# Side-chain replacements in a minibinder against a DUF4390 protein

The binder covered a surface formed mainly by strands of the target, together with neighbouring loops and a short helical segment. This surface presented nonpolar side chains, exposed backbone groups and several charged residues. The target was a DUF4390 domain-containing protein from Pseudomonadota, and the binder was a helical miniprotein of 65 residues.

Target sequence: MLRRAFILLLAAALTAWGGPAGADALDGVLEVRSAYIHVDKGVFLLNARIEYPINPMIHDALKDGVTLSFDLEARVDRPRRFWFDATVVNLTLRRELSYHAVSDRYVVREVRSGKQESFATLAEALEYLGRVDDWPILVEPQLGSGSYRISVRAGIRRGRLPASLRALLFWTDDWHRVSEWYSWSLPV

Starting binder sequence: IFQELKNHFDIYIKHMKKQGLSLDEAEKIYEKYIEKAKAGDEPPEDVLNNYIQEMNELIVKLLNQ

A model of the two together, with the target as the first chain:
């Protein structure tokens, strides 16, 4: 009974009204509001402001032990007039958001480094995730002079599930949503 | 993958020498990721992504000392 009610609720969160891509489970604004490059001592530092959706399904999934992955993809391309664009770098900053019931805290973990921050509310955690400051994406010698295309895209996907949910949900599609690309040209 | 790690290493070393930074940690990071690539336990794209990010972070750390 509770399993079936939970499956229906989670399936609605995951399967979306129109398809397995799960866009409705992540309803709300997902958008890179702004992004820019700051160069400091030959290091190209990405700064971005991202709006993440706040909806009850995200909150309920976290409270049920679902981990969410928040990915920020940055790509630098060198356009060629009469040839294919050359990708200089393509990096993903991966952060996970989880709810820790014992402390009643929302925890953001940077996957590669293991660095963590905790927050009292989901809104605070999402605001933190939406602020990327001075993320180093490349060093100056990787670029010759010219104009480069910088593209940034934010994404949310289902991360880890607790063992009890994995047994219930092995047949459901992962929910996953990405923003539009935020792109501009950077003269070097 | 191995050529890509080497190419990026040469870029990092060139930059670090220009900035007067110690190379010891960069060499250790390079060797670590060469071993990860040899092991083949991870997708090559993930190995390269983590390598680049770890090197960039090292360079920023050293520049701020």
């Amino acid at each position: 009974m509770l399993r079936r009610a939970f499956i229906l609720l989670l399936a609605a969160a995951l399967t979306a009204w129109g398809g397995p891509a799960g866009a409705d489970a992540l309803d709300g604004v997902l958008e890179v509001r702004s992004a820019y490059i700051h160069v400091d001592k030959g290091v190209f530092l990405l700064n971005a402001r991202i709006e993440y959706p706040i909806n009850p399904m995200i909150h309920d999934a976290l409270k049920d032990g679902v981990t969410l992955s928040f990915d920020l993809e940055a790509r630098v391309d060198r356009p060629r007039r009469f040839w294919f664009d050359a990708t200089v770098v393509n990096l993903t900053l991966r952060r996970e958001l989880s709810y820790h019931a014992v402390s009643d805290r929302y925890v953001v973990r940077e996957v590669r480094s293991g660095k963590q921050e905790s927050f009292a509310t989901l809104a605070e955690a999402l605001e933190y995730l939406g602020r990327v400051d001075d993320w180093p994406i490349l060093v100056e010698p990787q670029l010759g002079s010219g104009s480069y295309r910088i593209s940034v895209r934010a994404g949310i996907r289902r991360g880890r599930l607790p063992a009890s949910l994995r047994a219930l949900l092995f047949w459901t599609d992962d929910w996953h949503r990405v923003s539009e690309w935020y792109s501009w040209s950077l003269p070097v | 993958i191995f050529q890509e790690l080497k190419n990026h290493f040469d870029i990092y070393i060139k930059h670090m020498k220009k900035q007067g930074l110690s190379l010891d940690e960069a060499e250790k990071i390079y060797e670590k990721y060469i071993e990860k690539a040899k092991a083949g336990d991870e997708p090559p794209e993930d190995v390269l992504n983590n390598y680049i990010q770890e090197m960039n972070e090292l360079i920023v750390k050293l520049l701020n000392q």

Helix 3 of the binder made most of the starting contacts, with helix 1 supplying the rest. All structures and binding outcomes were computed, and none was tested in the laboratory. Each step made one replacement in the baseline, meaning the best design up to that point, and was compared with it.

## 1. L63E

L63E greatly reduced predicted binding. In helix 3, the binder's Leu63 had rested against target Lys41 and hydrogen-bonded to it through the backbone. The glutamate variant could not be placed reliably on the target, so its contacts were unknown. Although an acid might seem a natural partner for lysine, leucine's nonpolar contact probably mattered more. The baseline was retained.

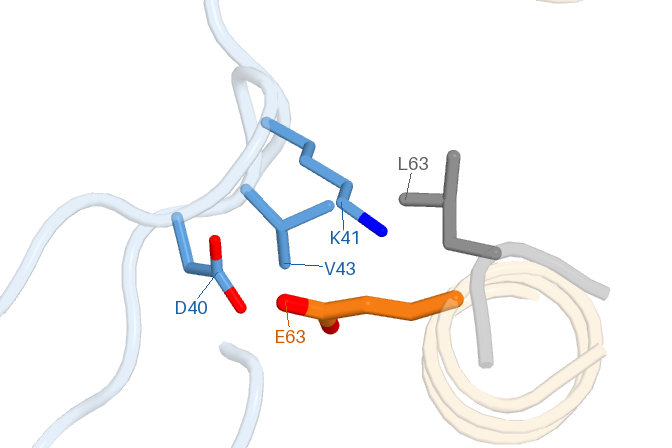
L63E laid onto the earlier design's pose near target Asp40, Lys41 and Val43, with the old side chain in gray, the new one in orange and target residues in blue. Throughout, dashed lines are the polar contacts of just the one model drawn; the discussion ignores those that don't recur across predictions.

## 2. E57Y

With E57Y, predicted binding was essentially unchanged. Glu57, in binder helix 3, had formed a salt bridge with target Arg112 while lying close to the like-charged Glu110. Tyrosine removed both interactions and lay against target Arg112, Trp135 and Pro136. Elsewhere, binder Asn50 and Glu54 lost their interactions with Arg112, and Asn49 lost contact with target Leu91. Aromatic packing and relief of repulsion may have offset these losses. Glu57 was kept.

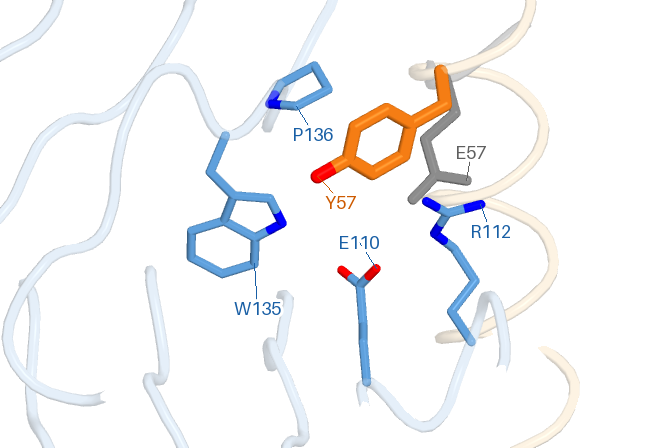
E57Y with target Glu110, Arg112, Trp135 and Pro136.

## 3. N56D

N56D produced a much poorer predicted binder. Asn56, midway along the binding face of helix 3, had contacted target Pro136 and hydrogen-bonded to the backbone of Pro136 and Ile137. No dependable binding geometry emerged for the variant. Aspartate is similar in size but charged, and cannot donate side-chain hydrogen bonds, so it was probably ill-suited to backbone carbonyls in nonpolar surroundings. It was discarded.

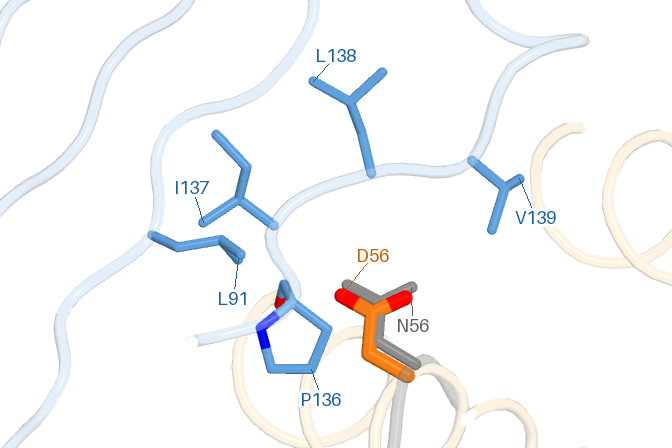
N56D superimposed on the earlier design's pose, beside target Leu91 and Pro136 to Val139.

## 4. D46E

D46E left predicted affinity about the same. Asp46, in binder helix 3, had formed a salt bridge with target Arg94, whereas the longer glutamate made no persistent contact with the target. This suggested that the bridge contributed little. The baseline kept Asp46.

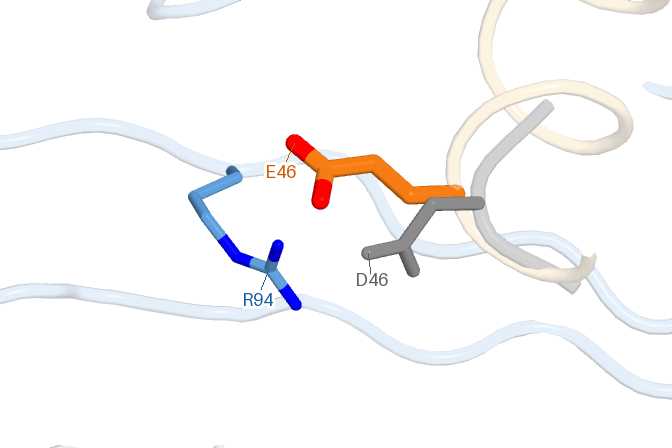
D46E beside target Arg94.

## 5. N56E

Predicted affinity decreased with N56E. Where the binder's asparagine had engaged target Pro136 and Ile137, glutamate extended along Pro136, Ile137 and Leu138 and hydrogen-bonded to the backbone of the latter two. Its extra reach may explain why it fared less poorly than aspartate, but placing a charge on this nonpolar stretch probably remained costly. Asn56 stayed in the baseline.

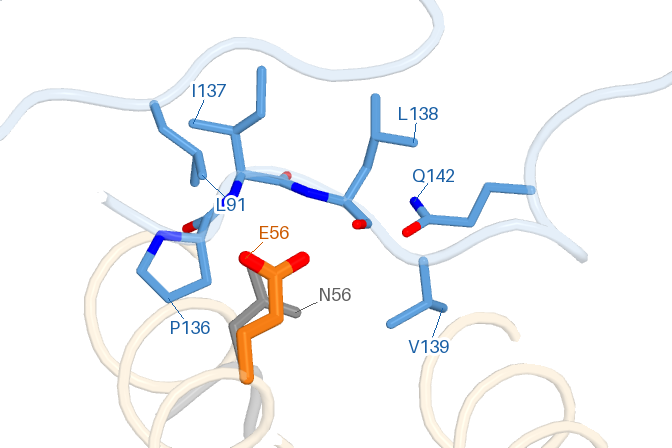
N56E with target Leu91, Pro136 to Val139 and Gln142.

## 6. N50T

The predicted effect of N50T was negative. Asn50, in binder helix 3, had lain against target Arg112, which threonine only grazed. The hydrogen bond from binder Asn49 moved from the backbone of target Thr92 to that of Asn90, and binder Gln53 lost its bond to target Trp135. New contacts from binder His8 and Tyr12 to target Gln142 did not compensate. Threonine, which branches at its β-carbon, may have fitted this helical position poorly, and it was not adopted.

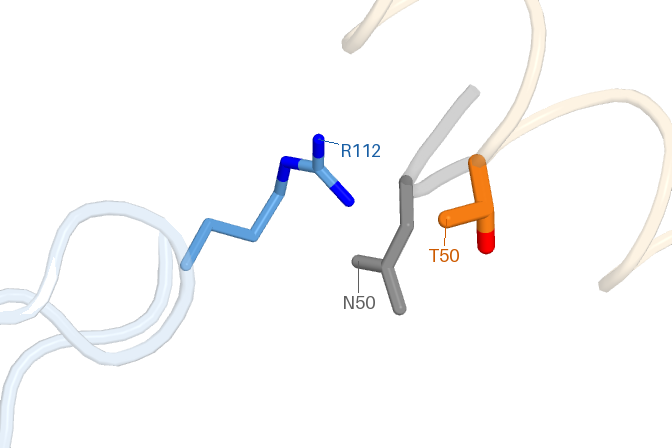
N50T beside target Arg112.

## 7. L63M

L63M was predicted to impair binding. At binder position 63, methionine preserved leucine's packing and backbone hydrogen bond with target Lys41 and also reached Val43. Binder His8 gained a hydrogen bond to target Gln142. These added contacts did not explain the decline, although together with step 1 the result suggested that both leucine's shape and its nonpolar character mattered. Leu63 remained.

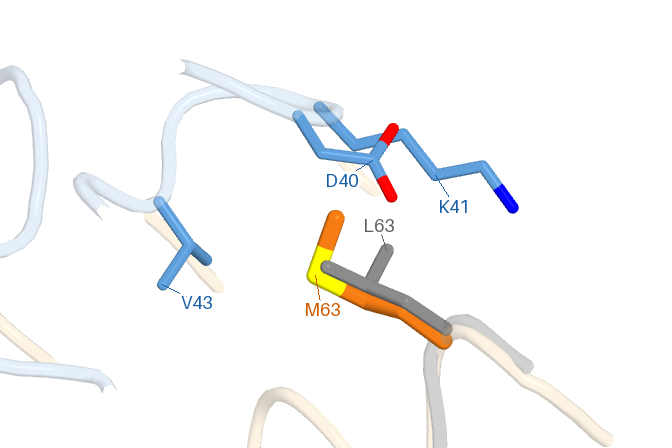
L63M with target Asp40, Lys41 and Val43.

## 8. N56W

N56W caused a large decrease in predicted affinity. The binder's Asn56 had sat close against the backbone of target Pro136 and Ile137, and with tryptophan the binder's position on the target became uncertain. The rigid indole ring was probably too bulky for this space. The baseline was unaltered.

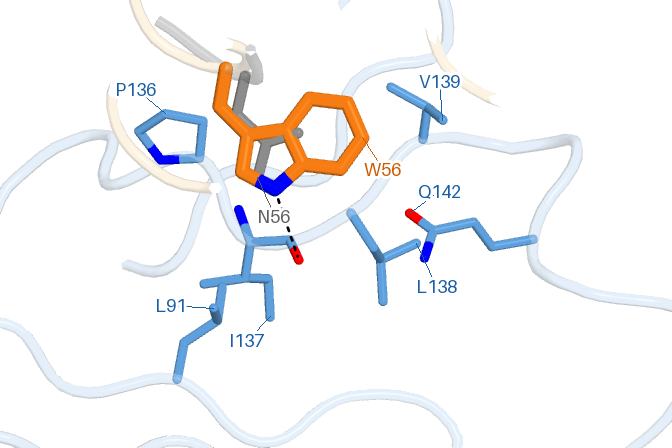
N56W with target Leu91, Pro136 to Val139 and Gln142.

## 9. N50D

Predicted affinity increased with N50D. Like the asparagine it replaced, binder Asp50 lay against target Arg112, and it added a salt bridge to Arg94. Binder Asn49 lost its contact with target Leu91. A negative charge near these arginines plausibly supplied an attraction that neither asparagine nor threonine could offer. This variant became the baseline.

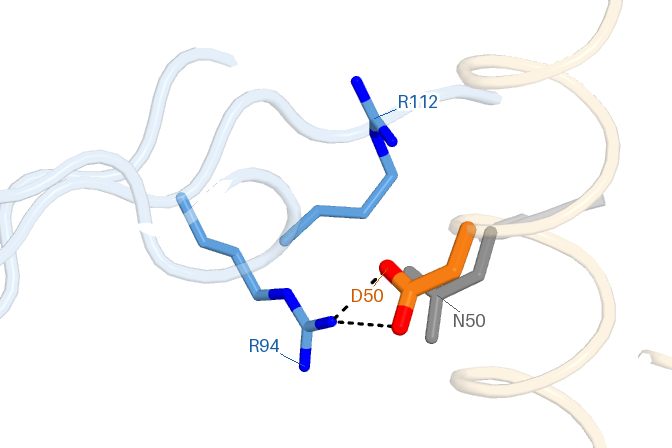
N50D with target Arg94 and Arg112.

## 10. Q19E

Q19E had no appreciable effect on predicted binding. At position 19 of binder helix 1, both glutamine and glutamate only brushed target Lys41, so the new charge formed no salt bridge. Binder His15 gained a hydrogen bond to the Lys41 backbone, while binder Asp50 lost its bridge to target Arg94. The position appeared too peripheral to matter much, and Gln19 was retained.

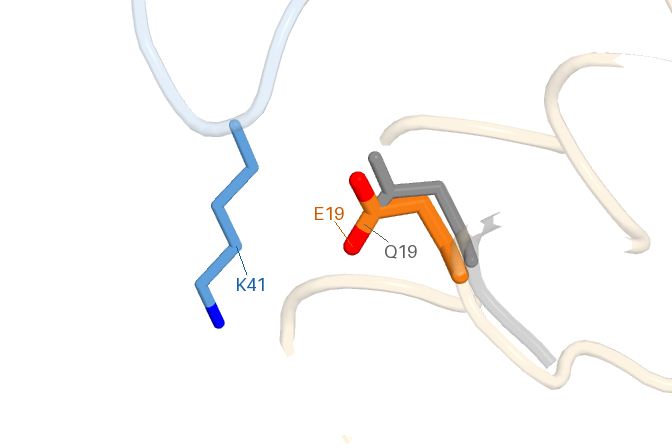
Q19E beside target Lys41.

## 11. I52Q

I52Q gave a better predicted binder. In binder helix 3, glutamine lay against target Leu91, as isoleucine had. Binder Asn49 regained contact with Leu91, and binder His15 hydrogen-bonded to the backbone of target Lys41. The salt bridge between binder Asp50 and target Arg94 was lost, indicating that it was not essential. Glutamine is not β-branched and generally suits helices, so it may have let the binder settle more favorably. It was carried forward alongside Asp50.

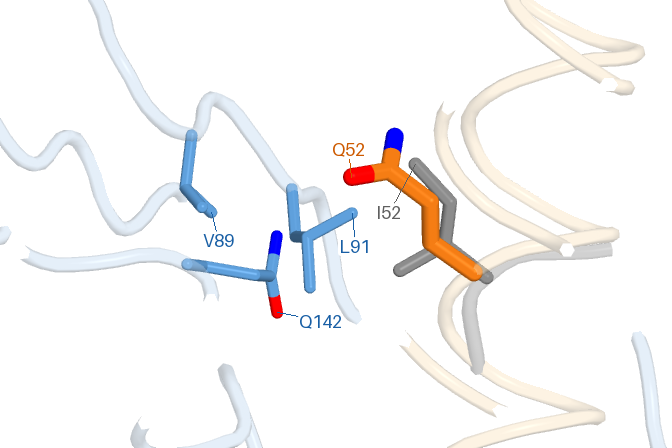
I52Q with target Val89, Leu91 and Gln142.

## 12. Q52V

Predicted binding was reduced by Q52V. At binder position 52, valine maintained glutamine's contact with target Leu91. However, binder Asn49 shifted its packing from target Leu91 to Thr92, and binder Gln53 no longer lay against target Trp135, although binder Glu54 gained packing with target Arg112. Both valine and isoleucine had now trailed glutamine, consistent with a penalty for β-branching or for a wholly nonpolar side chain here. Gln52 was kept.

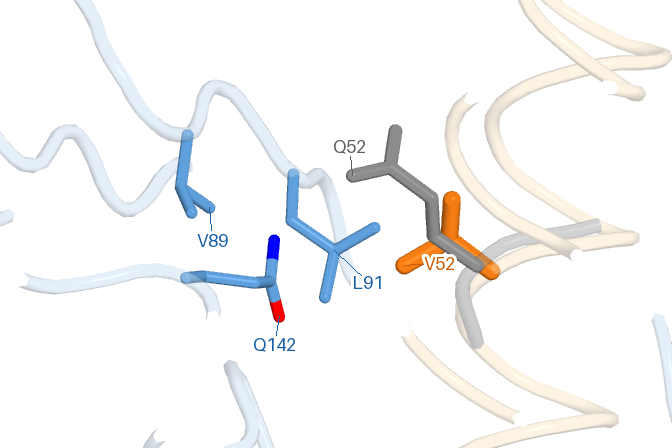
Q52V with target Val89, Leu91 and Gln142.

## 13. N56R

The predicted effect of N56R was strongly negative. Arginine at binder position 56 spread across target Leu91, Pro136, Ile137 and Leu138, keeping only the Pro136 part of asparagine's backbone hydrogen bonding. Binder Lys18 gained a salt bridge with target Glu140, and binder Gln53 bonded to the Pro136 backbone. However, binder Asn49, Gln52 and Gln53 all lost contact with Leu91. The long, charged side chain may have crowded out its neighbours while being poorly accommodated itself. It was rejected.

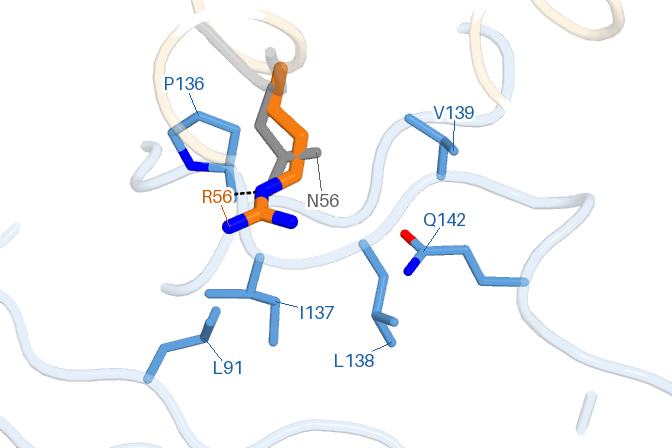
N56R with target Leu91, Pro136 to Val139 and Gln142.

## 14. N56L

N56L was predicted to improve binding. Leucine at binder position 56 gave up asparagine's hydrogen bonds to the target backbone and instead nestled against Pro136, Ile137 and Leu138. Binder Lys18 formed a salt bridge with target Glu140, and binder Glu54 gained packing with target Arg112, while binder Asn49 and Gln53 lost contact with target Leu91. The Lys18 bridge had also appeared with N56R, so it was unlikely to explain the gain alone. Across all variants at position 56, the site appeared to prefer an uncharged side chain of moderate size. Leu56 entered the baseline.

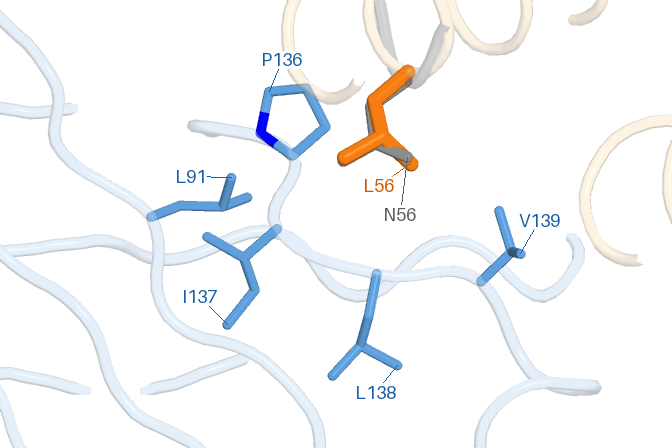
N56L with target Leu91 and Pro136 to Val139.

## 15. N64S

Predicted affinity was virtually unchanged by N64S. At position 64, near the end of binder helix 3, neither asparagine nor serine made a lasting contact with the target, which probably explained the indifference. Asn64 was retained.

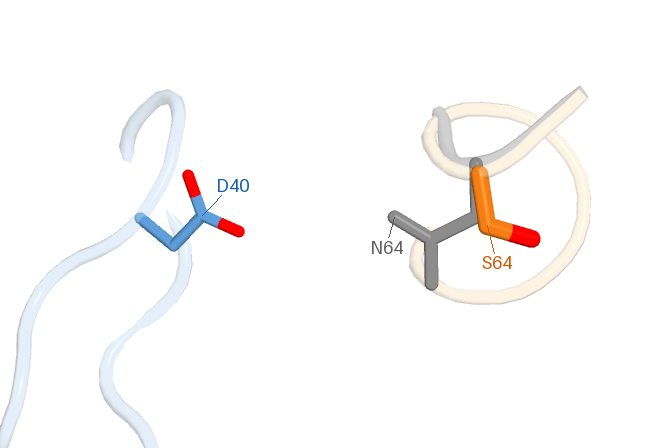
N64S near target Asp40.

## The resulting design

The best design combined N50D, I52Q and N56L. It was a far better predicted binder than the starting design, and its interface was modelled with confidence.

Final binder sequence: IFQELKNHFDIYIKHMKKQGLSLDEAEKIYEKYIEKAKAGDEPPEDVLNDYQQEMLELIVKLLNQ

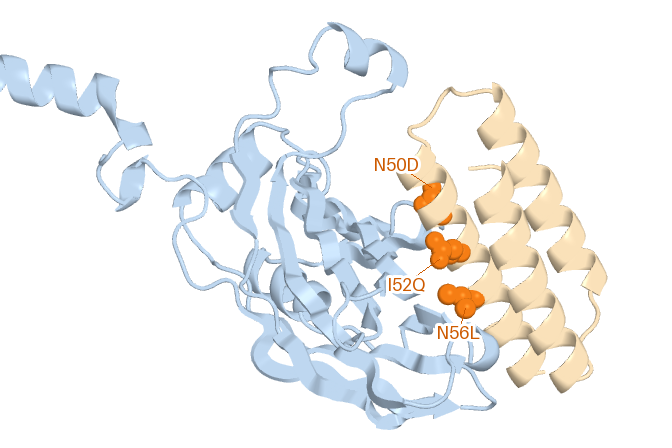
The final complex, with the target in pale blue, the binder in pale orange and the side chains that differ from the start as orange spheres.

## What the predictions favored on this target

Binder positions 56 and 63 were the most sensitive of those tested. Against target Pro136, Ile137 and Leu138, the predictions favored a medium-sized nonpolar side chain at 56, with leucine ahead of asparagine. Charge of either sign and the bulk of tryptophan were disfavored. Beside target Lys41, leucine at 63 was preferred to methionine and especially to glutamate.

Near target Arg94 and Arg112, the predictions favored aspartate at binder position 50 over asparagine or threonine, although it had no salt bridge in the final model. Against target Leu91, glutamine at binder position 52 was preferred to β-branched isoleucine or valine. The replacements tried at binder positions 19, 46, 57 and 64 made little difference.

The rest of the modelled interface was not varied. Binder Ile11, Tyr12 and His15 covered target Val139, Pro141 and Gln142, and binder Val60 rested on target Pro136. Binder Asn49 and Gln53 hydrogen-bonded to the backbone of target Thr92, while binder Lys18 and Glu54 paired with target Glu140 and Arg112, respectively. Overall, the predictions favored compact nonpolar packing at 56 and 63 with acidic residues toward the target's arginines, and did not reward added contacts or charges that fitted their surroundings poorly.